Engineer: The target is a bacterial Roadblock/LAMTOR2 domain-containing protein: MTDTPIIMREQQYEQINAVLQKLRADSQARVVFLVDKNGQPIAIQGEIGGLDTTGLASLAAGNVAATGGMARLIGEKEFPTLSHEGERESIYISVLGRTLLVVVFDERSSLGLVKLRVRQASQELAVIFDEIARTSGERRAEDLSAFAEITDEDIDSLFR

The starting nanobody, numbered sequentially like the target, is: QVQLQESGGGLVQAGDSLRLSCAASGRTFSIGAMGWFRQAPGKEREFVAASGINTLYADSVKGRFTISRNNAKNTVYLQMNSLKPEDTAVYYCVASSWYGADVLRFASGAQYWGQGTQVTVSS

Structure prediction before any mutation:
């Protein structure tokens, strides 16, 4: 699981996007995004303009990693959630397996609402991630082989 | 750290086709989605197409333009068919570390920008 690359098809990506769109709407968040624990960004929905999304994704991953040691010192295996309150905006981070679900919100919402909707979204995402894990091995290796052959020659033929 | 180089621009007549290419070099292992923006004189940059785990097109080019990639060469292509004078613009290659192409609908989601290549479509 942790050592195997996650290979995601477009359809699974669209299912994830649908969950993120619903989460953003239901929580009244500014932006919601999914990033892996190494900071590699996966999906994002909401008010993206004017935001350094890649920097934010990387810092969120670093934040979770840095606070892991703190959790262990007080007897926790990890902090499953982190919350940061600013003057105008707040960030809620939820650990979901190998990924982080991050919500940026302001006074249009509340931490309580965000927590509730993140819990619901996490349940939906877990189902999708289980599907991705079950289908990643043989089908993706087979698809990648065919895709690579098609991409190399089909791209050239399309543009020539 | 990542450099994008466009090629294939030029002057064509309405109805013609043109193919743009963009090669990425440098630390290309961090590239997820790649795509194209364009900017006509006096207008804001606008999204054209992006290819990542999914593929997206602006409504104005759907059905006429096709984006594709050669991931092994870190190269993205834009096949532009049935060109119109309204397609006249500087075309910029863009890239992002995000796997999904959705972030490239916005200029702020593009981490890397090429220098641009001029496409001029005469009537």
């Amino acid at each position: 699981m942790t050592d195997t690359p996650i290979i995601m098809r477009e359809q699974q990506y669209e299912q994830i996007n649908a969950v993120l769109q619903k989460l953003r709407a239901d929580s009244q968040a500014r932006v919601v995004f999914l990033v892996d624990k190494n900071g590699q960004p996966i999906a994002i929905q909401g008010e993206i303009g004017g935001l350094d999304t890649t920097g934010l994704a990387s810092l969120a991953a670093g934040n979770v990693a840095a606070t892991g040691g703190m959790a262990r010192l007080i007897g926790e295996k990890e902090f499953p959630t982190l919350s940061h309150e600013g003057e105008r905006e707040s960030i809620y981070i939820s650990v979901l397996g190998r990924t982080l679900l991050v919500v940026v919100f302001d006074e249009r919402s509340s931490l309580g609402l965000v927590k509730l909707r993140v819990r619901q979204a996490s349940q939906e995402l877990a189902v999708i991630f289980d599907e991705i894990a079950r289908t990643s091995g043989e089908r993706r290796a087979e698809d990648l082989s065919a895709f690579a052959e098609i991409t190399d020659e089909d791209i050239d033929s399309l543009f020539r | 750290q990542v450099q994008l180089q466009e090629s294939g621009g030029g002057l064509v007549q309405a109805g013609d086709s043109l193919r743009l290419s963009c090669a990425a070099s440098g630390r290309t292992f961090s590239i997820g989605a790649m795509g194209w923006f364009r900017q006509a004189p006096g207008k804001e940059r606008e999204f054209v197409a992006a290819s990542g785990i999914n593929t997206l097109y602006a409504d104005s080019v759907k059905g006429r333009f096709t984006i594709s990639r050669n991931n092994a060469k870190n190269t993205v292509y834009l096949q532009m068919n049935s060109l119109k004078p309204e397609d006249t613009a500087v075309y910029y290659c863009v890239a992002s570390s995000w796997y999904g192409a959705d972030v490239l609908r916005f200029a702020s989601g593009a981490q890397y920008w090429g220098q641009g290549t001029q496409v001029t479509v005469s009537s």

Analyst: All structures and binding effects here are computed estimates, with no experimental test behind them.

Engineer: In the binder's CDR3, Ser97 contacts target Gln40 and Pro41. Trp98 packs against target Phe33, Pro41 through Ile44, Thr53 and Ala57, and hydrogen-bonds to Thr54. Is Ser97Asn/Trp98Met predicted to strengthen or weaken binding?

Analyst: To weaken it, leaving no reliable pose. Methionine may be too slender to cover that largely nonpolar patch, though Asn97 could share the blame.

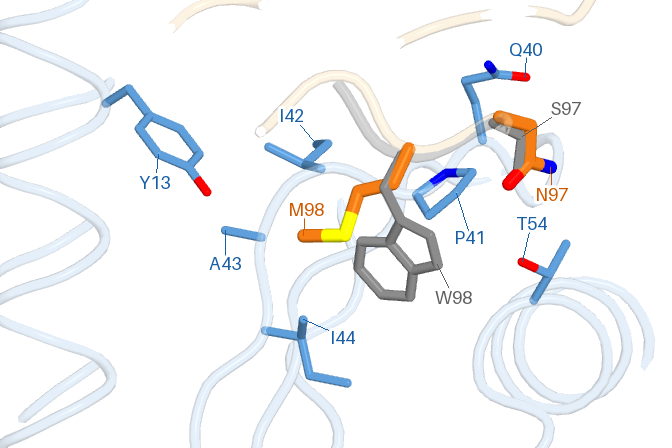
Ser97Asn/Trp98Met overlaid near target Pro41 and Thr54, with old side chains gray, new ones orange and target residues blue. In every panel, a dashed line is a polar contact in that particular model; the text follows the consensus of the predictions, so the two can differ.

Engineer: Binder Tyr99 lies against target Gln40 and Ile42, with a backbone bond to Pro41, while binder Phe106 touches target Ile48. Is Tyr99Glu/Phe106Ser deleterious?

Analyst: Yes, severely so in the prediction, and placement is uncertain. Both replacements put polar groups beside isoleucines, probably sacrificing hydrophobic packing.

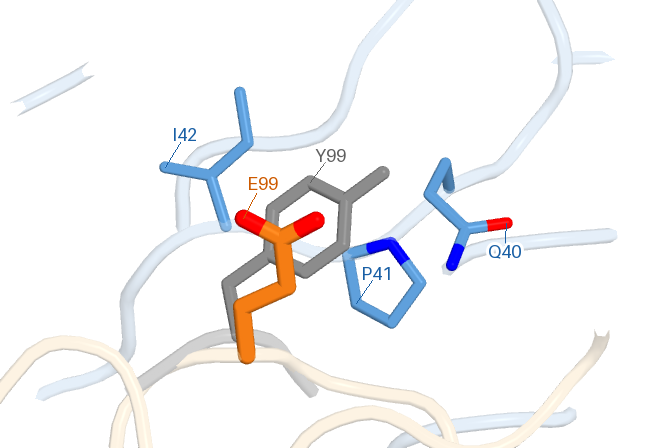
Tyr99Glu overlaid beside target Gln40, Pro41 and Ile42.

Engineer: CDR2's Asn54 touches target Glu10 and Tyr13 and hydrogen-bonds to Glu14. Binder Asp102 hydrogen-bonds to target Tyr13 and Asn17. What's the verdict on Asn54His/Asp102Trp?

Analyst: Unfavourable, with far weaker predicted binding and no dependable pose. Rings may fit poorly where small polar groups meet this helix.

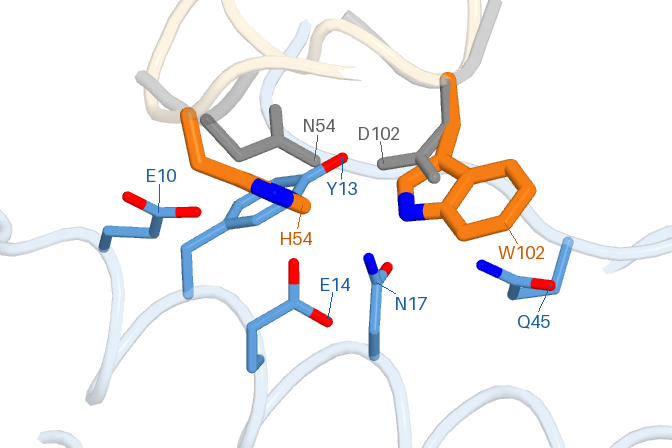
Asn54His/Asp102Trp overlaid near target Tyr13, Glu14 and Asn17.

Engineer: Binder Tyr99 rests on target Gln40 and Ile42, and binder Gln111 hydrogen-bonds to target Thr54. Describe the affinity change from Tyr99Leu/Gln111Leu.

Analyst: Predicted affinity rises sharply, making this the baseline. Leu99 keeps tyrosine's contacts and adds target Phe147, while Leu111 only grazes Thr54. Binder Ile53 also reaches target Glu10. Leucine may fit better at 99, but neither replacement is tested alone.

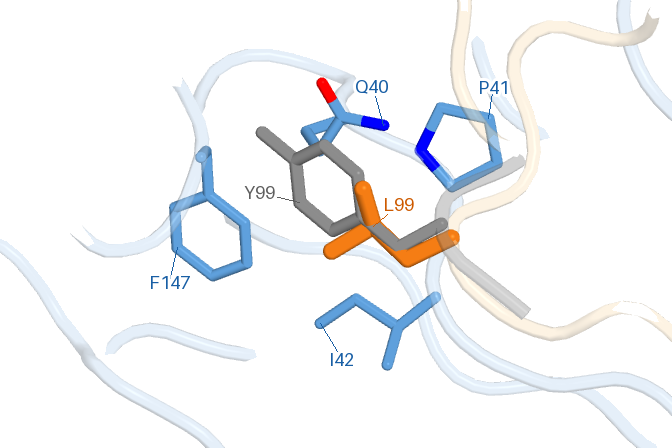
Tyr99Leu among target Gln40, Pro41, Ile42 and Phe147.

Engineer: Binder Gly52 has no steady contact, while Leu99 packs against target Gln40, Ile42 and Phe147. Does Gly52Trp/Leu99Val strengthen or weaken binding?

Analyst: It is predicted to weaken it greatly, with no convincing pose. Tryptophan could crowd CDR2, and valine may lack leucine's reach.

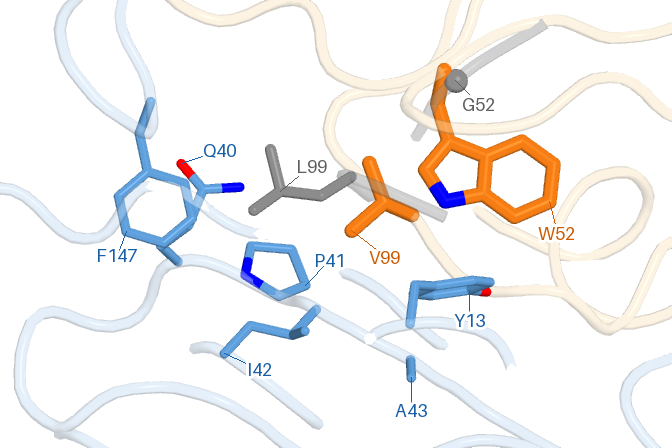
Gly52Trp/Leu99Val overlaid near target Tyr13, Ile42 and Phe147.

Engineer: Binder Ile53 touches target Met8, Glu10 and Tyr13, and Asn54 shares the last two. Is Ile53His/Asn54Trp deleterious?

Analyst: Yes, predicted binding suffers badly and the pose is unresolved. Adjacent rings may be too bulky against the helix.

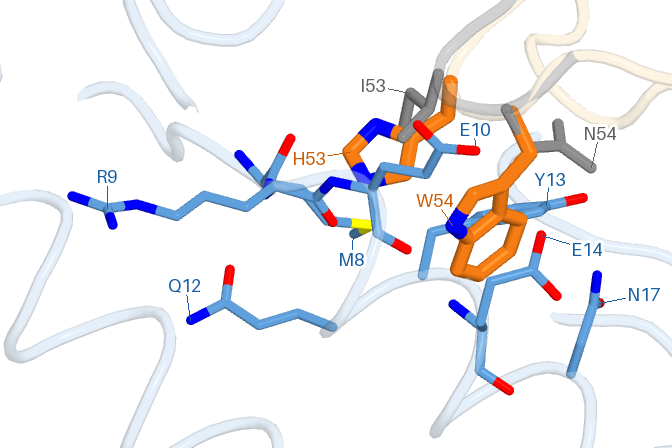
Ile53His/Asn54Trp overlaid by target Met8, Glu10 and Tyr13.

Engineer: Binder Asn54 sits against target Glu10 and Tyr13, and Phe106 against target Ile48 and Gly49. What's the verdict on Asn54Arg/Phe106Asn?

Analyst: Strongly unfavourable in the model, without a trustworthy pose. Arginine might suit the nearby glutamates, but its length or the loss of nonpolar packing at 106 could outweigh that.

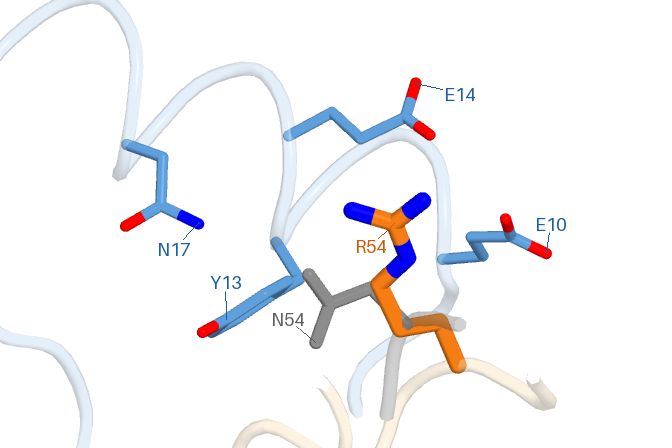
Asn54Arg near target Glu10, Tyr13 and Glu14.

Engineer: Binder Ser97 hydrogen-bonds to target Gln40 through a backbone group, and Gly100 pairs backbone to backbone with target Ile42. How does Ser97Met/Gly100Tyr change affinity?

Analyst: Predicted affinity falls steeply, and no pose is secure. Such close pairing may leave little room for a side chain at 100, though Met97 could contribute.

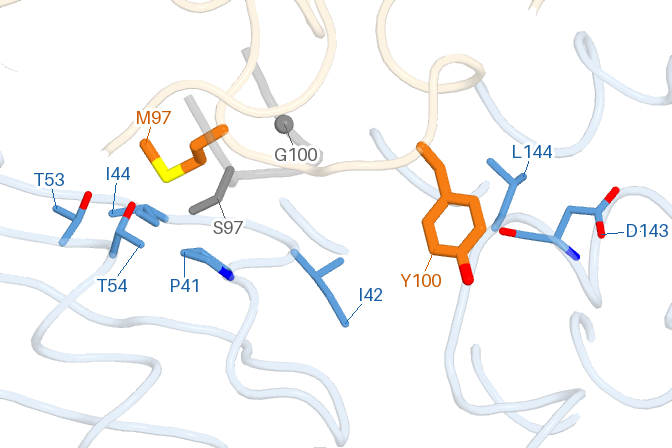
Ser97Met/Gly100Tyr with target Pro41, Ile42 and Thr54.

Engineer: Binder Ser96 has no consistent contact, and Ser97 meets target Gln40 and Pro41. Does Ser96Thr/Ser97Pro strengthen or weaken binding?

Analyst: It is predicted to strengthen it, and becomes the baseline. Pro97 keeps serine's contacts and adds target Thr54, which Thr96 brushes. Binder Ser108 also packs against target Gly50. Proline may stiffen the loop usefully, although threonine's share is unknown.

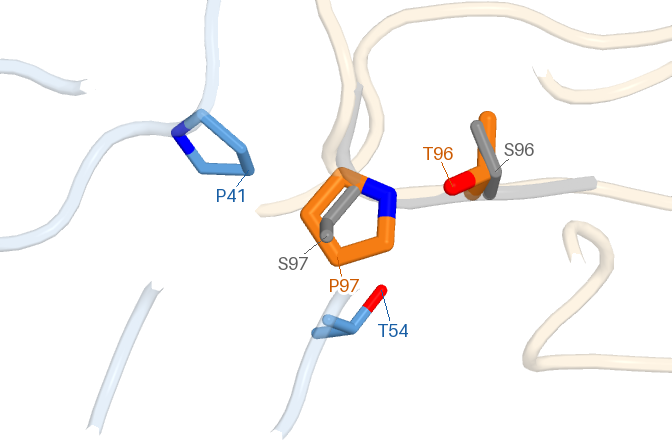
Ser96Thr/Ser97Pro beside target Pro41 and Thr54.

Engineer: Binder Leu99 lies on target Gln40 and Ile42, and Ser108 hydrogen-bonds to the backbone of target Ile48 and Gly50. Is Leu99Ile/Ser108Val deleterious?

Analyst: Yes, heavily, by prediction. The binder shifts, leaving Ile99 grazing target Met8 and Val108 grazing Thr54. Binder Pro97, Trp98 and Gly100 lose hydrogen bonds. Branching close to the backbone may disturb the loop, and valine lacks serine's hydroxyl.

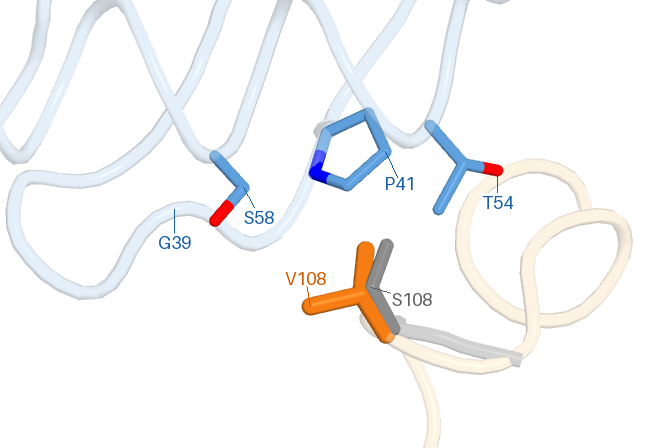
Ser108Val near target Pro41 and Thr54, with the old binder overlaid on the new pose.

Engineer: Binder Val103 packs against target Ile44 and Thr53, and Gly109 brushes Thr53. What's the verdict on Val103Lys/Gly109His?

Analyst: Unfavourable, with much weaker modelled binding and uncertain placement. Lysine brings charge to a nonpolar contact, and histidine may crowd the loop.

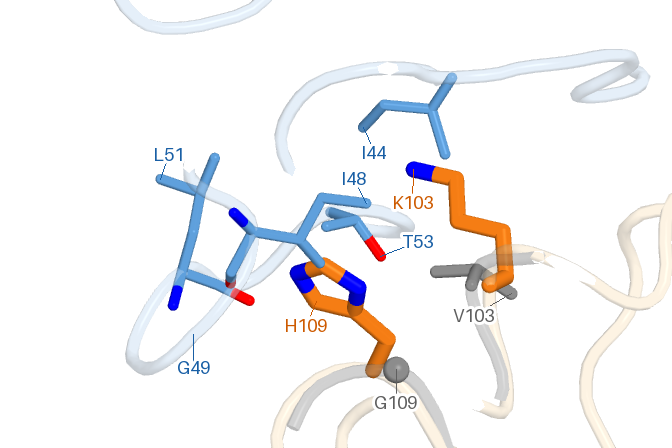
Val103Lys/Gly109His overlaid near target Ile44 and Thr53.

Engineer: Binder Ile53 contacts target Met8, Glu10 and Tyr13, while Leu99 contacts target Gln40 through Ile42. Describe the affinity change from Ile53Glu/Leu99Phe.

Analyst: Predicted affinity drops sharply, with no settled pose. Glu53 could repel target Glu10, and a ring may suit position 99 less than leucine.

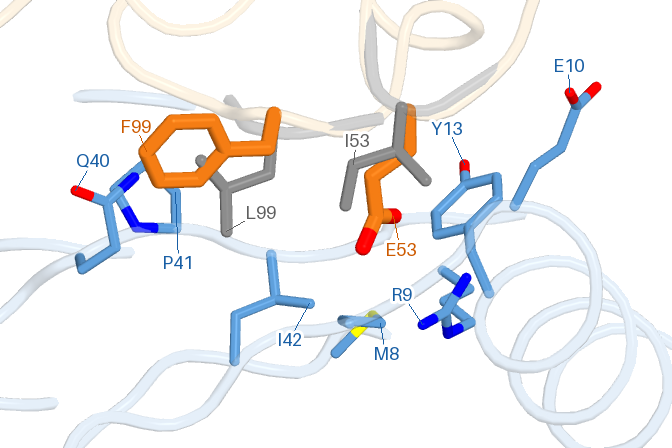
Ile53Glu/Leu99Phe overlaid by target Glu10, Tyr13 and Ile42.

Engineer: Binder Thr96 skims target Thr54, and Asp102 hydrogen-bonds to target Tyr13 and Asn17. Does Thr96Gly/Asp102Lys strengthen or weaken binding?

Analyst: It is expected to weaken it greatly, and placement is unclear. Lysine cannot accept hydrogen bonds as aspartate does, and glycine may loosen the loop.

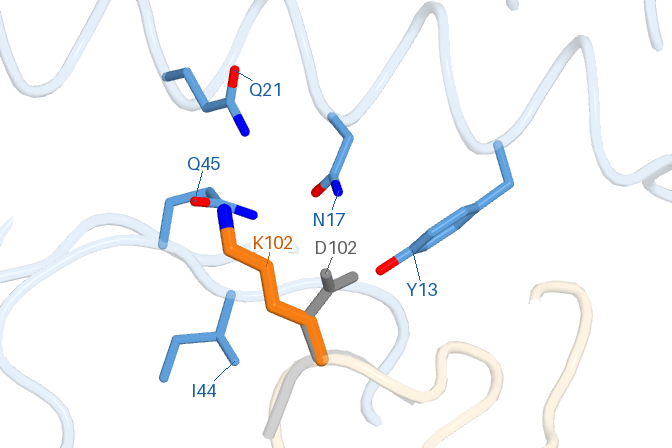
Asp102Lys overlaid near target Tyr13 and Asn17.

Engineer: Binder Val103 rests on target Ile44 and Thr53, while Leu111 lightly touches Thr54. Is Val103Ile/Leu111Gly deleterious?

Analyst: Yes, markedly so in the prediction, with no reliable pose. The contacts don't readily explain so large a loss.

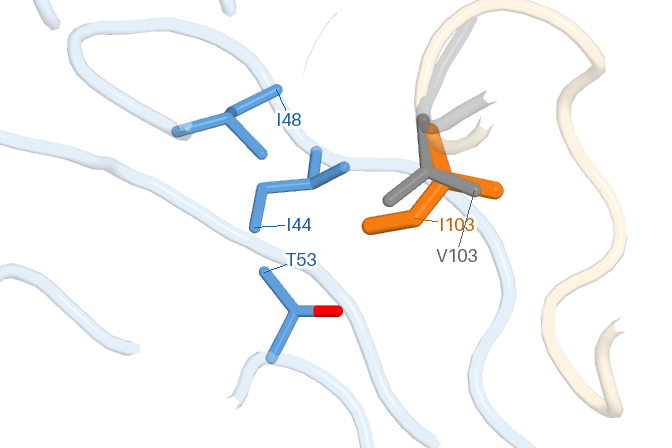
Val103Ile overlaid beside target Ile44, Ile48 and Thr53.

Engineer: Binder Phe106 packs against target Ile48 and Gly49, and Ser108 bonds to the backbone of Ile48 and Gly50. What's the verdict on Phe106Met/Ser108Asp?

Analyst: Favourable: predicted binding improves, and this becomes the baseline. Met106 retains Ile48, and Asp108 lies against Ile48 and Gly49 without serine's hydrogen bonds. Binder Asn54 regains its bond to target Glu14, but Trp98 loses its bond to Thr54 and Val103 leaves Thr53. These mixed changes don't clearly explain the gain.

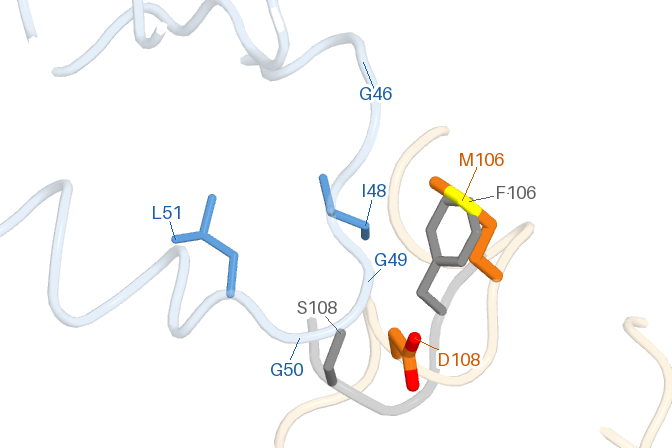
Phe106Met/Ser108Asp beside target Ile48, Gly49 and Gly50.

Engineer: Binder Pro97 contacts target Gln40, Pro41 and Thr54. Leu99 packs on target Gln40 and Ile42, with backbone bonds to Pro41 and Ile42. How does Pro97Ser/Leu99Tyr change affinity?

Analyst: Predicted affinity falls steeply on restoring these starting residues, and the pose moves. Ser97 hydrogen-bonds to Thr54, but Tyr99 loses both the packing and the backbone bond with Ile42. That suggests proline, leucine or both help seat the loop.

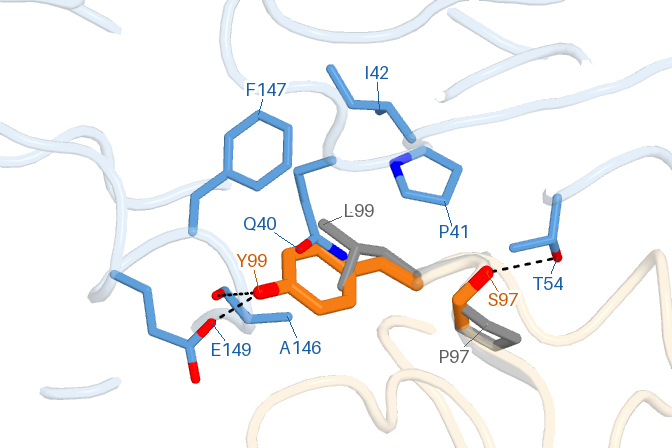
Pro97Ser/Leu99Tyr near target Pro41, Ile42 and Thr54.

Engineer: Binder Ile53 touches target Met8 and Tyr13, and Pro97 meets target Gln40, Pro41 and Thr54. Does Ile53Trp/Pro97Leu strengthen or weaken binding?

Analyst: It is predicted to weaken it greatly. Both positions keep their partners and Trp53 adds target Ile42, yet the binder shifts and its Asp108 leaves target Gly49. Extra bulk or lost rigidity may be responsible.

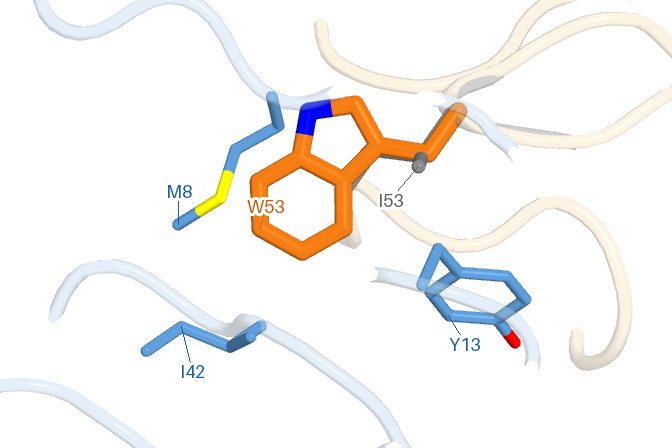
Ile53Trp by target Met8, Tyr13 and Ile42, with the old binder overlaid on the new pose.

Engineer: Which design comes out best?

Analyst: The one carrying Ser96Thr/Ser97Pro/Tyr99Leu/Phe106Met/Ser108Asp/Gln111Leu, with a confidently modelled interface and far better predicted binding than the start: QVQLQESGGGLVQAGDSLRLSCAASGRTFSIGAMGWFRQAPGKEREFVAASGINTLYADSVKGRFTISRNNAKNTVYLQMNSLKPEDTAVYYCVATPWLGADVLRMADGALYWGQGTQVTVSS

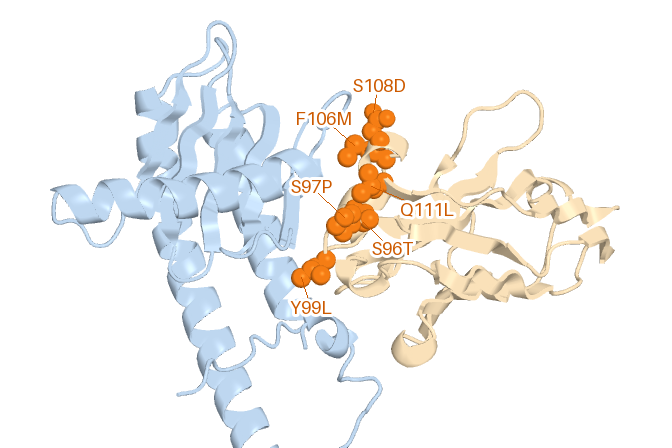
The final complex, with the target pale blue, the binder pale orange and changed side chains as orange spheres.

Engineer: What does this target want from a binder?

Analyst: The predictions favor a CDR3 laid along target Gln40 through Ile44. Binder Pro97 offers rigidity, Trp98 a broad aromatic surface, Leu99 nonpolar packing and Gly100 a close approach, with the last two pairing their backbones with the target's. Binder Val103 and Met106 supply modest hydrophobic side chains for target Ile44 and Ile48, and Asp108 sits against the target's Ile48 and Gly49 loop. Around target Tyr13, the models favor nonpolar Ile53 and small hydrogen-bonding residues at binder 54 and 102.

They disfavor added bulk at binder 52 through 54, 100 and 102, lysine at 102 or 103, small polar residues at 106, and every tested alternative to leucine at 99. Since all replacements come in pairs, each single-position preference remains an inference.